The target was guanylate kinase.

Target sequence: MIKMKLKKTIFFIISGPSGAGEDSVIEGLKDKIKYERVITTVTRGKRIGEREGFPYYFVSRKKFESMIKKDAFIEWADVYGDYRGATKKEIERLNKKNALALWKVDFQGVETIKKKIPGVLSVLILPPSLKVLEERLIKRKTDTPETIKKRLPFTKKWLKQRKSYDYTVINEENKLEETIDRVLRILLENLQKC

Starting nanobody, numbered sequentially rather than by an antibody scheme: QVQLVESGGGLVQPGGSLRLSCAASGFTLSNYFMTWVRQAPGKGPEWIAVILRYGSFPRTDSTKGRFTISRDNAKNTLYLQMTSLKPEDTALYYCAKFELSSPGELDLYRGPGTQVTVSS

The predicted pose of the binder on its target:
């Protein structure tokens, strides 16, 4: 038995536009490698099955704004009237664990995190094309085709962010397990360097 | 019950080739991530190749393009094809099964290894 213990926490960003499959990749990793997750603070209400600390910390909008004034966040954003962010305390909590820590964040936060945490690694999960992404979102029946088309400029902005990420992985149609394995390869390569 | 037994090592001249084998028993090899690791005298373990369900890759630049990991699922056997061998490839080579123990710890269950010596 050879044991490989991390000497410090390694933060690993997994990012991608809605419909790219990033959540499915994160879920699929649970059976293949053990990791901590960066717990985001949000202002939206709890959904069925959610509780404090799983998957988020839930605070009021007013509390969140107070935390901003106290410089409590390493990164935060206002996303359509709901705040979300990762606190400095959450990062401190994870730094004590000497663990692999997965961090789901959109492209807006990635640049800020990379400046503030040298050595953080980032993976962008992309669909094969904008057409495929549109088809996936329509199949979900969560948005109208008109709403999906209005989001195209934002999705194109995701595609232009490839240079900001250390790695890009295309989630091909019906090849989710291959995509998970490619992300896992990236994780294992970077664990060896530690 | 779980066993990994490496074979195929030996003495070879620089520029030569070897194919290492790793016979697995007590588990189905294709259900796990498998790797070859080597350890040269006075150095720590080095991951040199990894095989996943849908792909494989060498782990270091020093072996890139020279070493190929593969498996035969019917024989439950992992292979390492080594070409263009150099004296710095001299090491104990072992295969390993990847096991998750905690978010900060990866466990590699390995066999006893097979010695590769590259010398004139």
């Amino acid at each position: 038995m050879i044991k490989m213990k991390l000497k410090k926490t390694i933060f690993f960003i997994i990012s991608g536009p809605s419909g790219a499959g990033e959540d499915s990749v994160i879920e699929g990793l649970k059976d293949k490698i053990k990791y901590e997750r960066v717990i985001t603070t949000v202002t939206r209400g709890k959904r069925i099955g959610e509780r404090e600390g799983f998957p988020y910390y839930f605070v009021s909008r007013k509390k969140f704004e107070s935390m901003i004034k106290k410089d409590a966040f390493i990164e935060w954003a206002d996303v359509y009237g709901d705040y979300r962010g990762a606190t400095k305390k959450e990062i401190e909590r994870l730094n004590k664990k000497n663990a692999l820590a997965l961090w789901k964040v959109d492209f807006q936060g990635v640049e800020t995190i990379k400046k503030k945490i040298p050595g953080v690694l980032s993976v962008l999960i992309l669909p094969p094309s904008l057409k495929v992404l549109e088809e996936r979102l329509i199949k979900r029946k969560t948005d109208t085709p008109e709403t999906i088309k209005k989001r195209l400029p934002f999705t194109k902005k995701w595609l232009k962010q490839r240079k900001s990420y250390d790695y890009t992985v295309i989630n091909e149609e019906n090849k989710l397990e291959e995509t998970i394995d490619r992300v896992l390869r990236i994780l294992l390569e970077n664990l060896q360097k530690c | 019950q779980v066993q990994l037994v490496e074979s195929g090592g030996g003495l070879v001249q620089p520029g030569g080739s070897l194919r290492l084998s790793c016979a697995a028993s007590g588990f189905t090899l294709s259900n796990y991530f498998m790797t070859w690791v080597r350890q040269a005298p006075g150095k720590g373990p080095e991951w040199i190749a990894v095989i996943l369900r849908y792909g494989s890759f060498p782990r270091t630049d020093s072996t890139k393009g020279r070493f190929t990991i593969s498996r035969d699922n019917a024989k439950n056997t992992l292979y390492l094809q080594m070409t263009s061998l150099k004296p710095e490839d001299t090491a104990l080579y072992y295969c390993a099964k990847f096991e998750l123990s905690s978010p900060g710890e990866l466990d590699l269950y390995r066999g006893p290894g097979t010695q590769v010596t590259v010398s004139s």

All structures and binding outcomes described here were predicted by computation, and none was measured in an assay.

## Candidate 1: position 108

Mutating L to F at position 108, in CDR3, left the ranking about level with the starting design, which remained the template. Both residues formed a backbone hydrogen bond with target I2, and the ring added packing against target I2 and M4. Losses elsewhere, including the contact of binder Y94 with target I2, may have offset this gain.

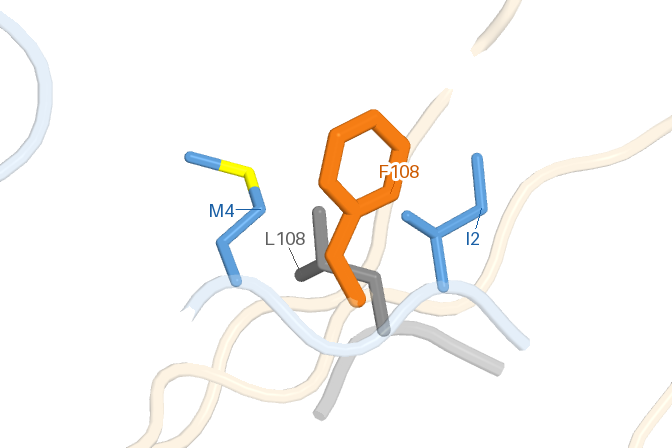
L (gray) to F (orange) at position 108, with target I2 and M4 in blue. Throughout, dashed lines are the polar contacts of just the one model drawn; only those that persist from model to model count as bonds in the text.

## Candidate 2: position 55

With G to T at position 55, in CDR2, the design ranked about the same, and the template was kept. Glycine had made no steady contact, whereas threonine lay against target E178 and D181 and hydrogen-bonded to the latter. However, the salt bridge from binder R53 to target E177 disappeared, along with some packing, perhaps cancelling the benefit.

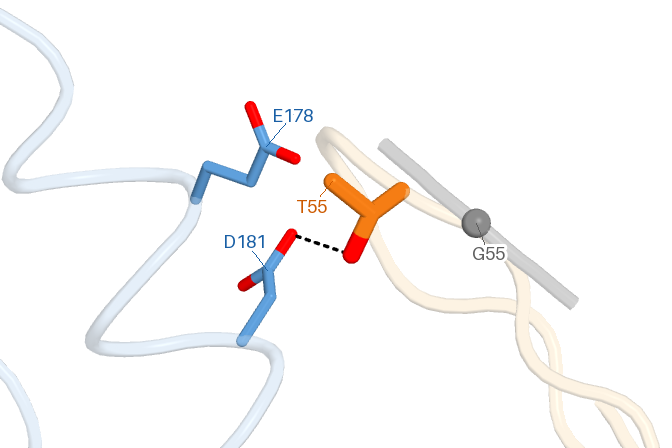
G to T at position 55, beside target E178 and D181.

## Candidate 3: position 100

The CDR3 mutation L to K at position 100 ranked worse and was dropped. Leucine had rested against target K32, I33 and K34, while the variant could not be placed reliably. A positive charge was plausibly unwelcome beside these lysines.

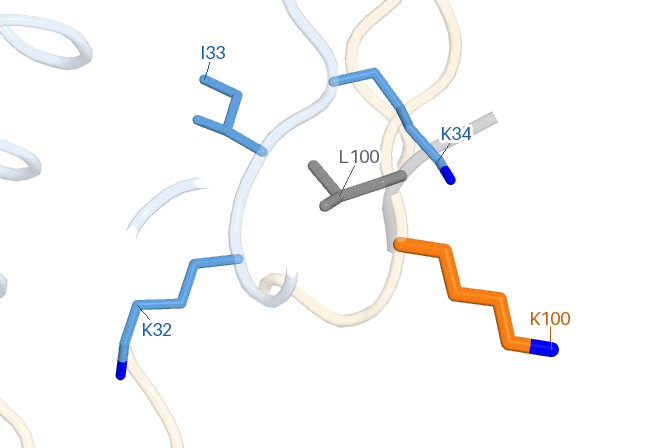
L to K at position 100, with target K32, I33 and K34.

## Candidate 4: position 106

Changing L to M at position 106, in CDR3, made little difference to the ranking and was not adopted. Methionine preserved the backbone hydrogen bond with target M4 but lost leucine's contact with target I33, suggesting that this contact was dispensable.

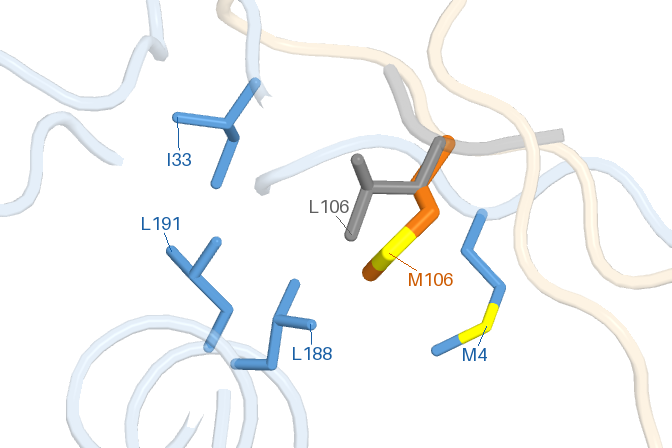
L to M at position 106, among target M4, I33, L188 and L191.

## Candidate 5: position 100

A candidate carrying L to D at position 100 ranked worse than the template and was set aside. No dependable pose replaced leucine's packing along target K32 to K34. Since neither charge had suited the site, the likely requirement was nonpolar contact with target I33 and the aliphatic stems of its flanking lysines.

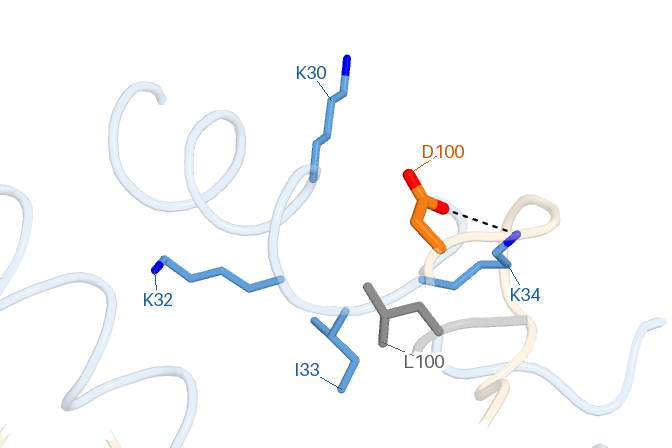
L to D at position 100, near target K30, K32, I33 and K34.

## Candidate 6: position 102

The mutation S to N at position 102, in CDR3, ranked far better and supplied the new template. Either side chain only grazed target K34, so local contacts did not explain the gain. Elsewhere, binder V37 met target I2, binder F57 and R59 engaged target L188, and binder R53 no longer lay near the like charge of target K32. These shifts may have outweighed the packing lost at target I2 and K3.

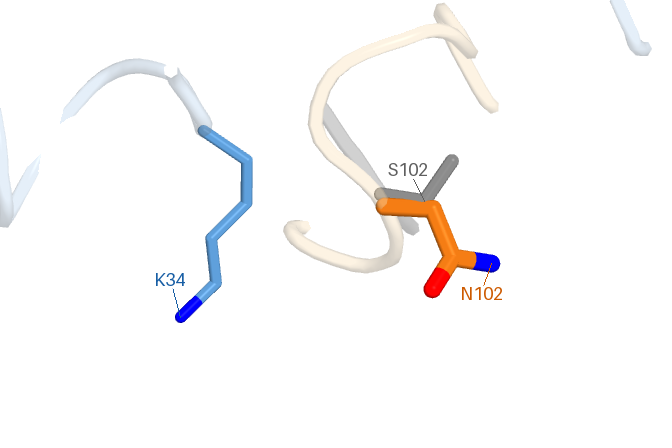
S to N at position 102, next to target K34.

## Candidate 7: position 55

On the template containing N102, G to T at position 55 ranked far worse and was rejected. Unlike glycine, threonine touched target E178 and hydrogen-bonded to target D181, so the contacts offered no explanation for the fall. A mutation that had been neutral in one background was costly in another.

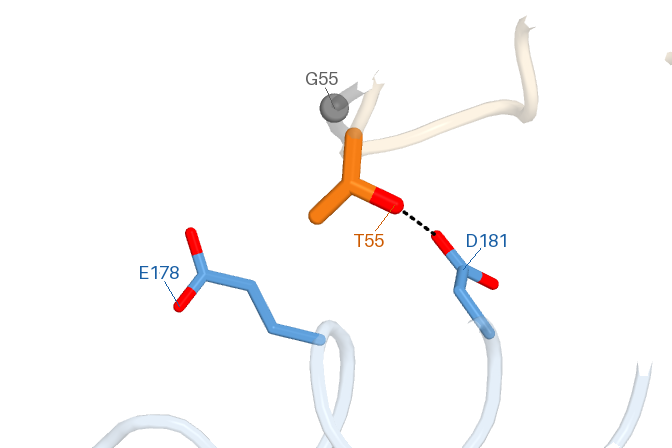
G to T at position 55, with target E178 and D181 and the old binder laid onto the new pose.

## Candidate 8: position 52

Mutating L to Y at position 52, in CDR2, gave a candidate that ranked far worse, and leucine was retained. It had nestled against D181, L184 and R185 on a target helix, whereas the variant had no trustworthy pose. The larger, rigid ring may not have fitted against this surface.

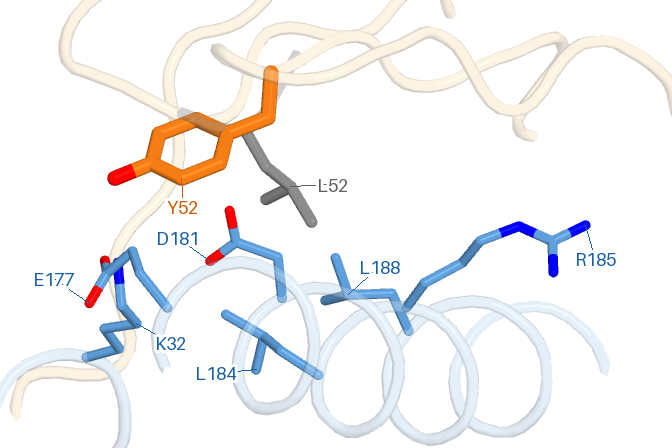
L to Y at position 52, with target residues including D181, L184 and R185.

## Candidate 9: position 103

With P to L at position 103, in CDR3, the design ranked far worse, leaving the template unchanged. Proline had contacted target K34, Y35 and E36 and shared a backbone hydrogen bond with target L100. The variant's placement was uncertain, possibly because proline's restricted backbone had held the loop in shape.

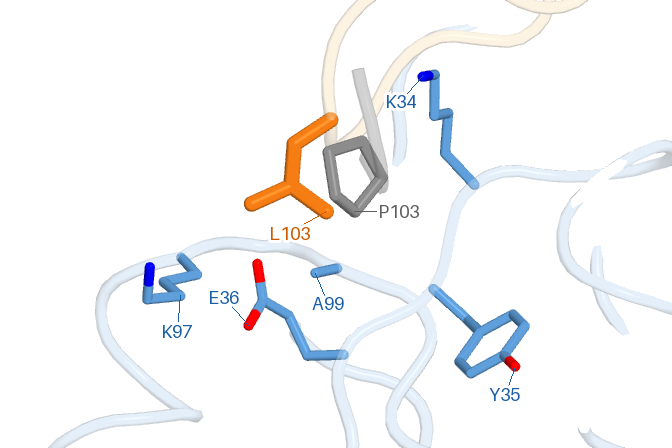
P to L at position 103, with target K34, Y35, E36, K97 and A99.

## Candidate 10: position 57

The CDR2 mutation F to Y at position 57 ranked far worse and was discarded. Phenylalanine had covered target R185, L188 and E189 along the helix, but no reliable complex emerged with tyrosine. The added hydroxyl may have been crowded or buried without a hydrogen-bonding partner.

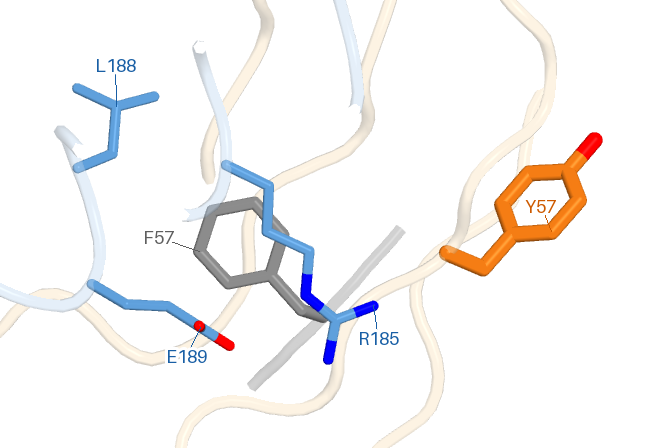
F to Y at position 57, laid onto the earlier design's pose, with target R185, L188 and E189.

## Candidate 11: position 108

Made alongside N102, L to F at position 108 ranked better and entered the template. Like leucine, phenylalanine touched target M4 and formed a backbone hydrogen bond with target I2. The new contacts came from the binder's framework, V37 with target M4 and Y94 with target I2. The ring may thus have consolidated a hydrophobic cluster, although it had brought no advantage in the starting design.

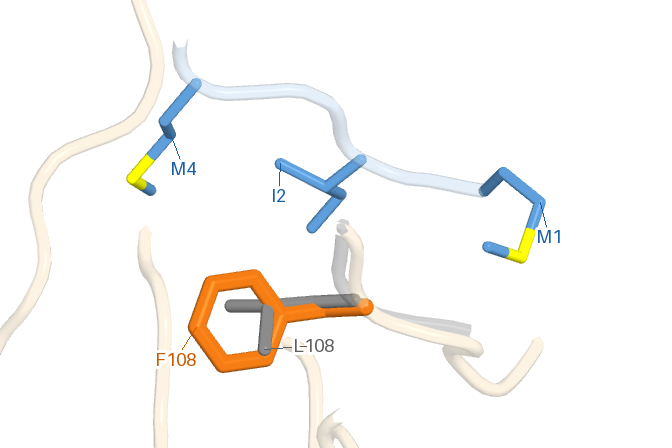
L to F at position 108, beside target M1, I2 and M4.

## Candidate 12: position 33

The design ranked better with F to I at position 33, in CDR1, and this mutation was carried forward. Phenylalanine had contacted target L188, while isoleucine reached both L184 and L188. Binder F108 also gained packing with target I2, though binder V37 and W47 lost theirs with target M4. The smaller, branched side chain probably fitted adjacent helical turns more closely.

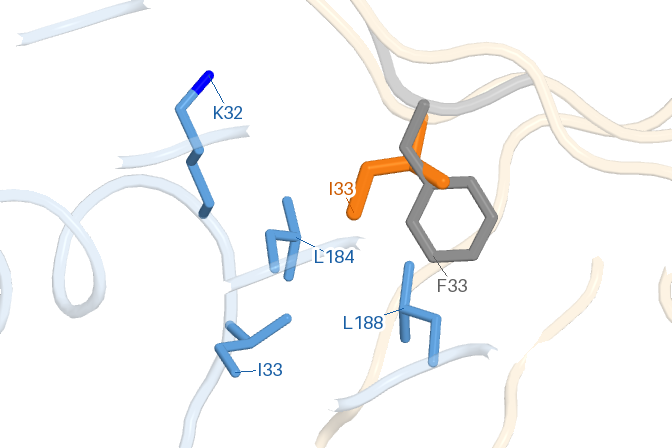
F to I at binder position 33, with target K32, I33, L184 and L188.

## Candidate 13: position 106

Changing L to H at position 106 produced a candidate that ranked worse and was not kept. Histidine maintained leucine's backbone hydrogen bond and packing with target M4, and also reached target L6 and L191. These neighbors were all nonpolar, so burying a polar ring may have cost more than the added contact returned.

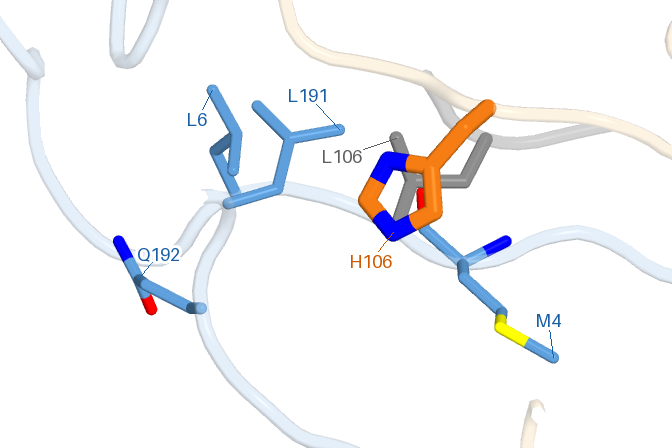
L to H at position 106, among target M4, L6, L191 and Q192.

## Candidate 14: position 106

The mutation L to E at position 106 ranked far worse, and the template stood. Leucine had engaged target M4 through both packing and a backbone hydrogen bond, whereas the variant could not be positioned with confidence. The trend from methionine through histidine to glutamate suggested a hydrophobic site that penalized polarity, and charge most of all.

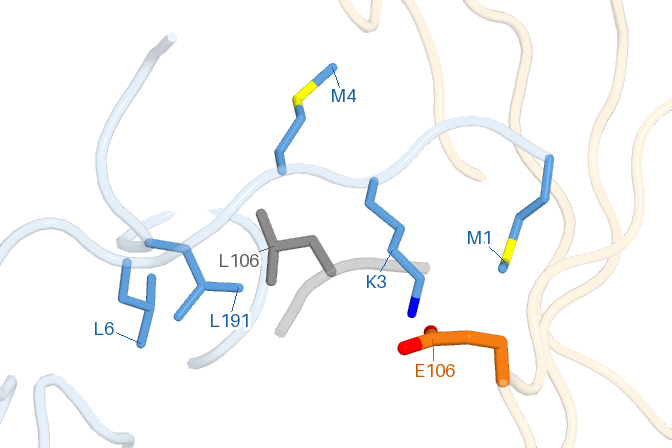
L to E at position 106, laid onto the earlier design's pose, with target M1, K3, M4, L6 and L191.

## Candidate 15: position 108

With F to H at position 108, the candidate ranked far worse and was rejected. Phenylalanine had lain against target I2 and M4, but histidine yielded no convincing pose. As leucine had also been accommodated here, hydrophobicity appeared to matter more than an aromatic ring alone.

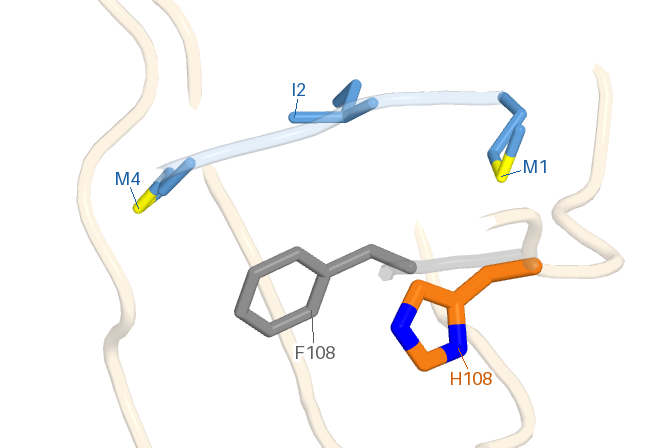
F to H at position 108, laid onto the earlier design's pose, with target M1, I2 and M4.

## The final design and the target's preferences

Candidate 12 was the best overall, combining S to N at position 102, L to F at position 108 and F to I at position 33. It ranked far better than the starting design, and its interface was predicted with confidence.

Final sequence: QVQLVESGGGLVQPGGSLRLSCAASGFTLSNYIMTWVRQAPGKGPEWIAVILRYGSFPRTDSTKGRFTISRDNAKNTLYLQMTSLKPEDTALYYCAKFELSNPGELDFYRGPGTQVTVSS

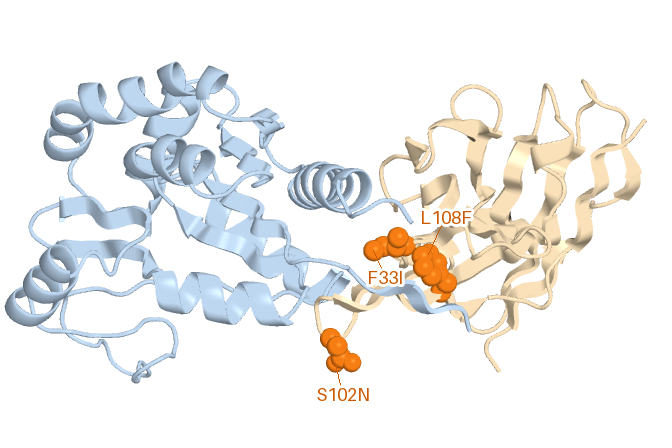
The final complex, with the target pale blue, the binder pale orange and the side chains that differ from the start as orange spheres.

The predictions favored a binder that engaged both the target's N-terminal strand and its C-terminal helix. Binder G104, L106 and F108 paired backbone to backbone with target L6, M4 and I2, while the acidic E105 and D107 formed salt bridges with target K3. This stretch of CDR3 did best with nonpolar side chains at positions 106 (leucine or methionine) and 108 (phenylalanine, once N102 was present). Earlier in the loop, leucine at 100 and proline at 103 suited the target segment from I33 to E36, and asparagine was preferred to serine at 102 despite scant direct contact.

Against the helix, the predictions favored binder I33, L52, F57 and F98 as a hydrophobic cover for target L184 and L188, bordered by backbone hydrogen bonds from CDR2 to target D181 and R185. They disfavored either charge at binder position 100, polar or charged residues at 106, histidine at 108, leucine at 103, tyrosine at 52 or 57, and threonine at 55 in the presence of N102.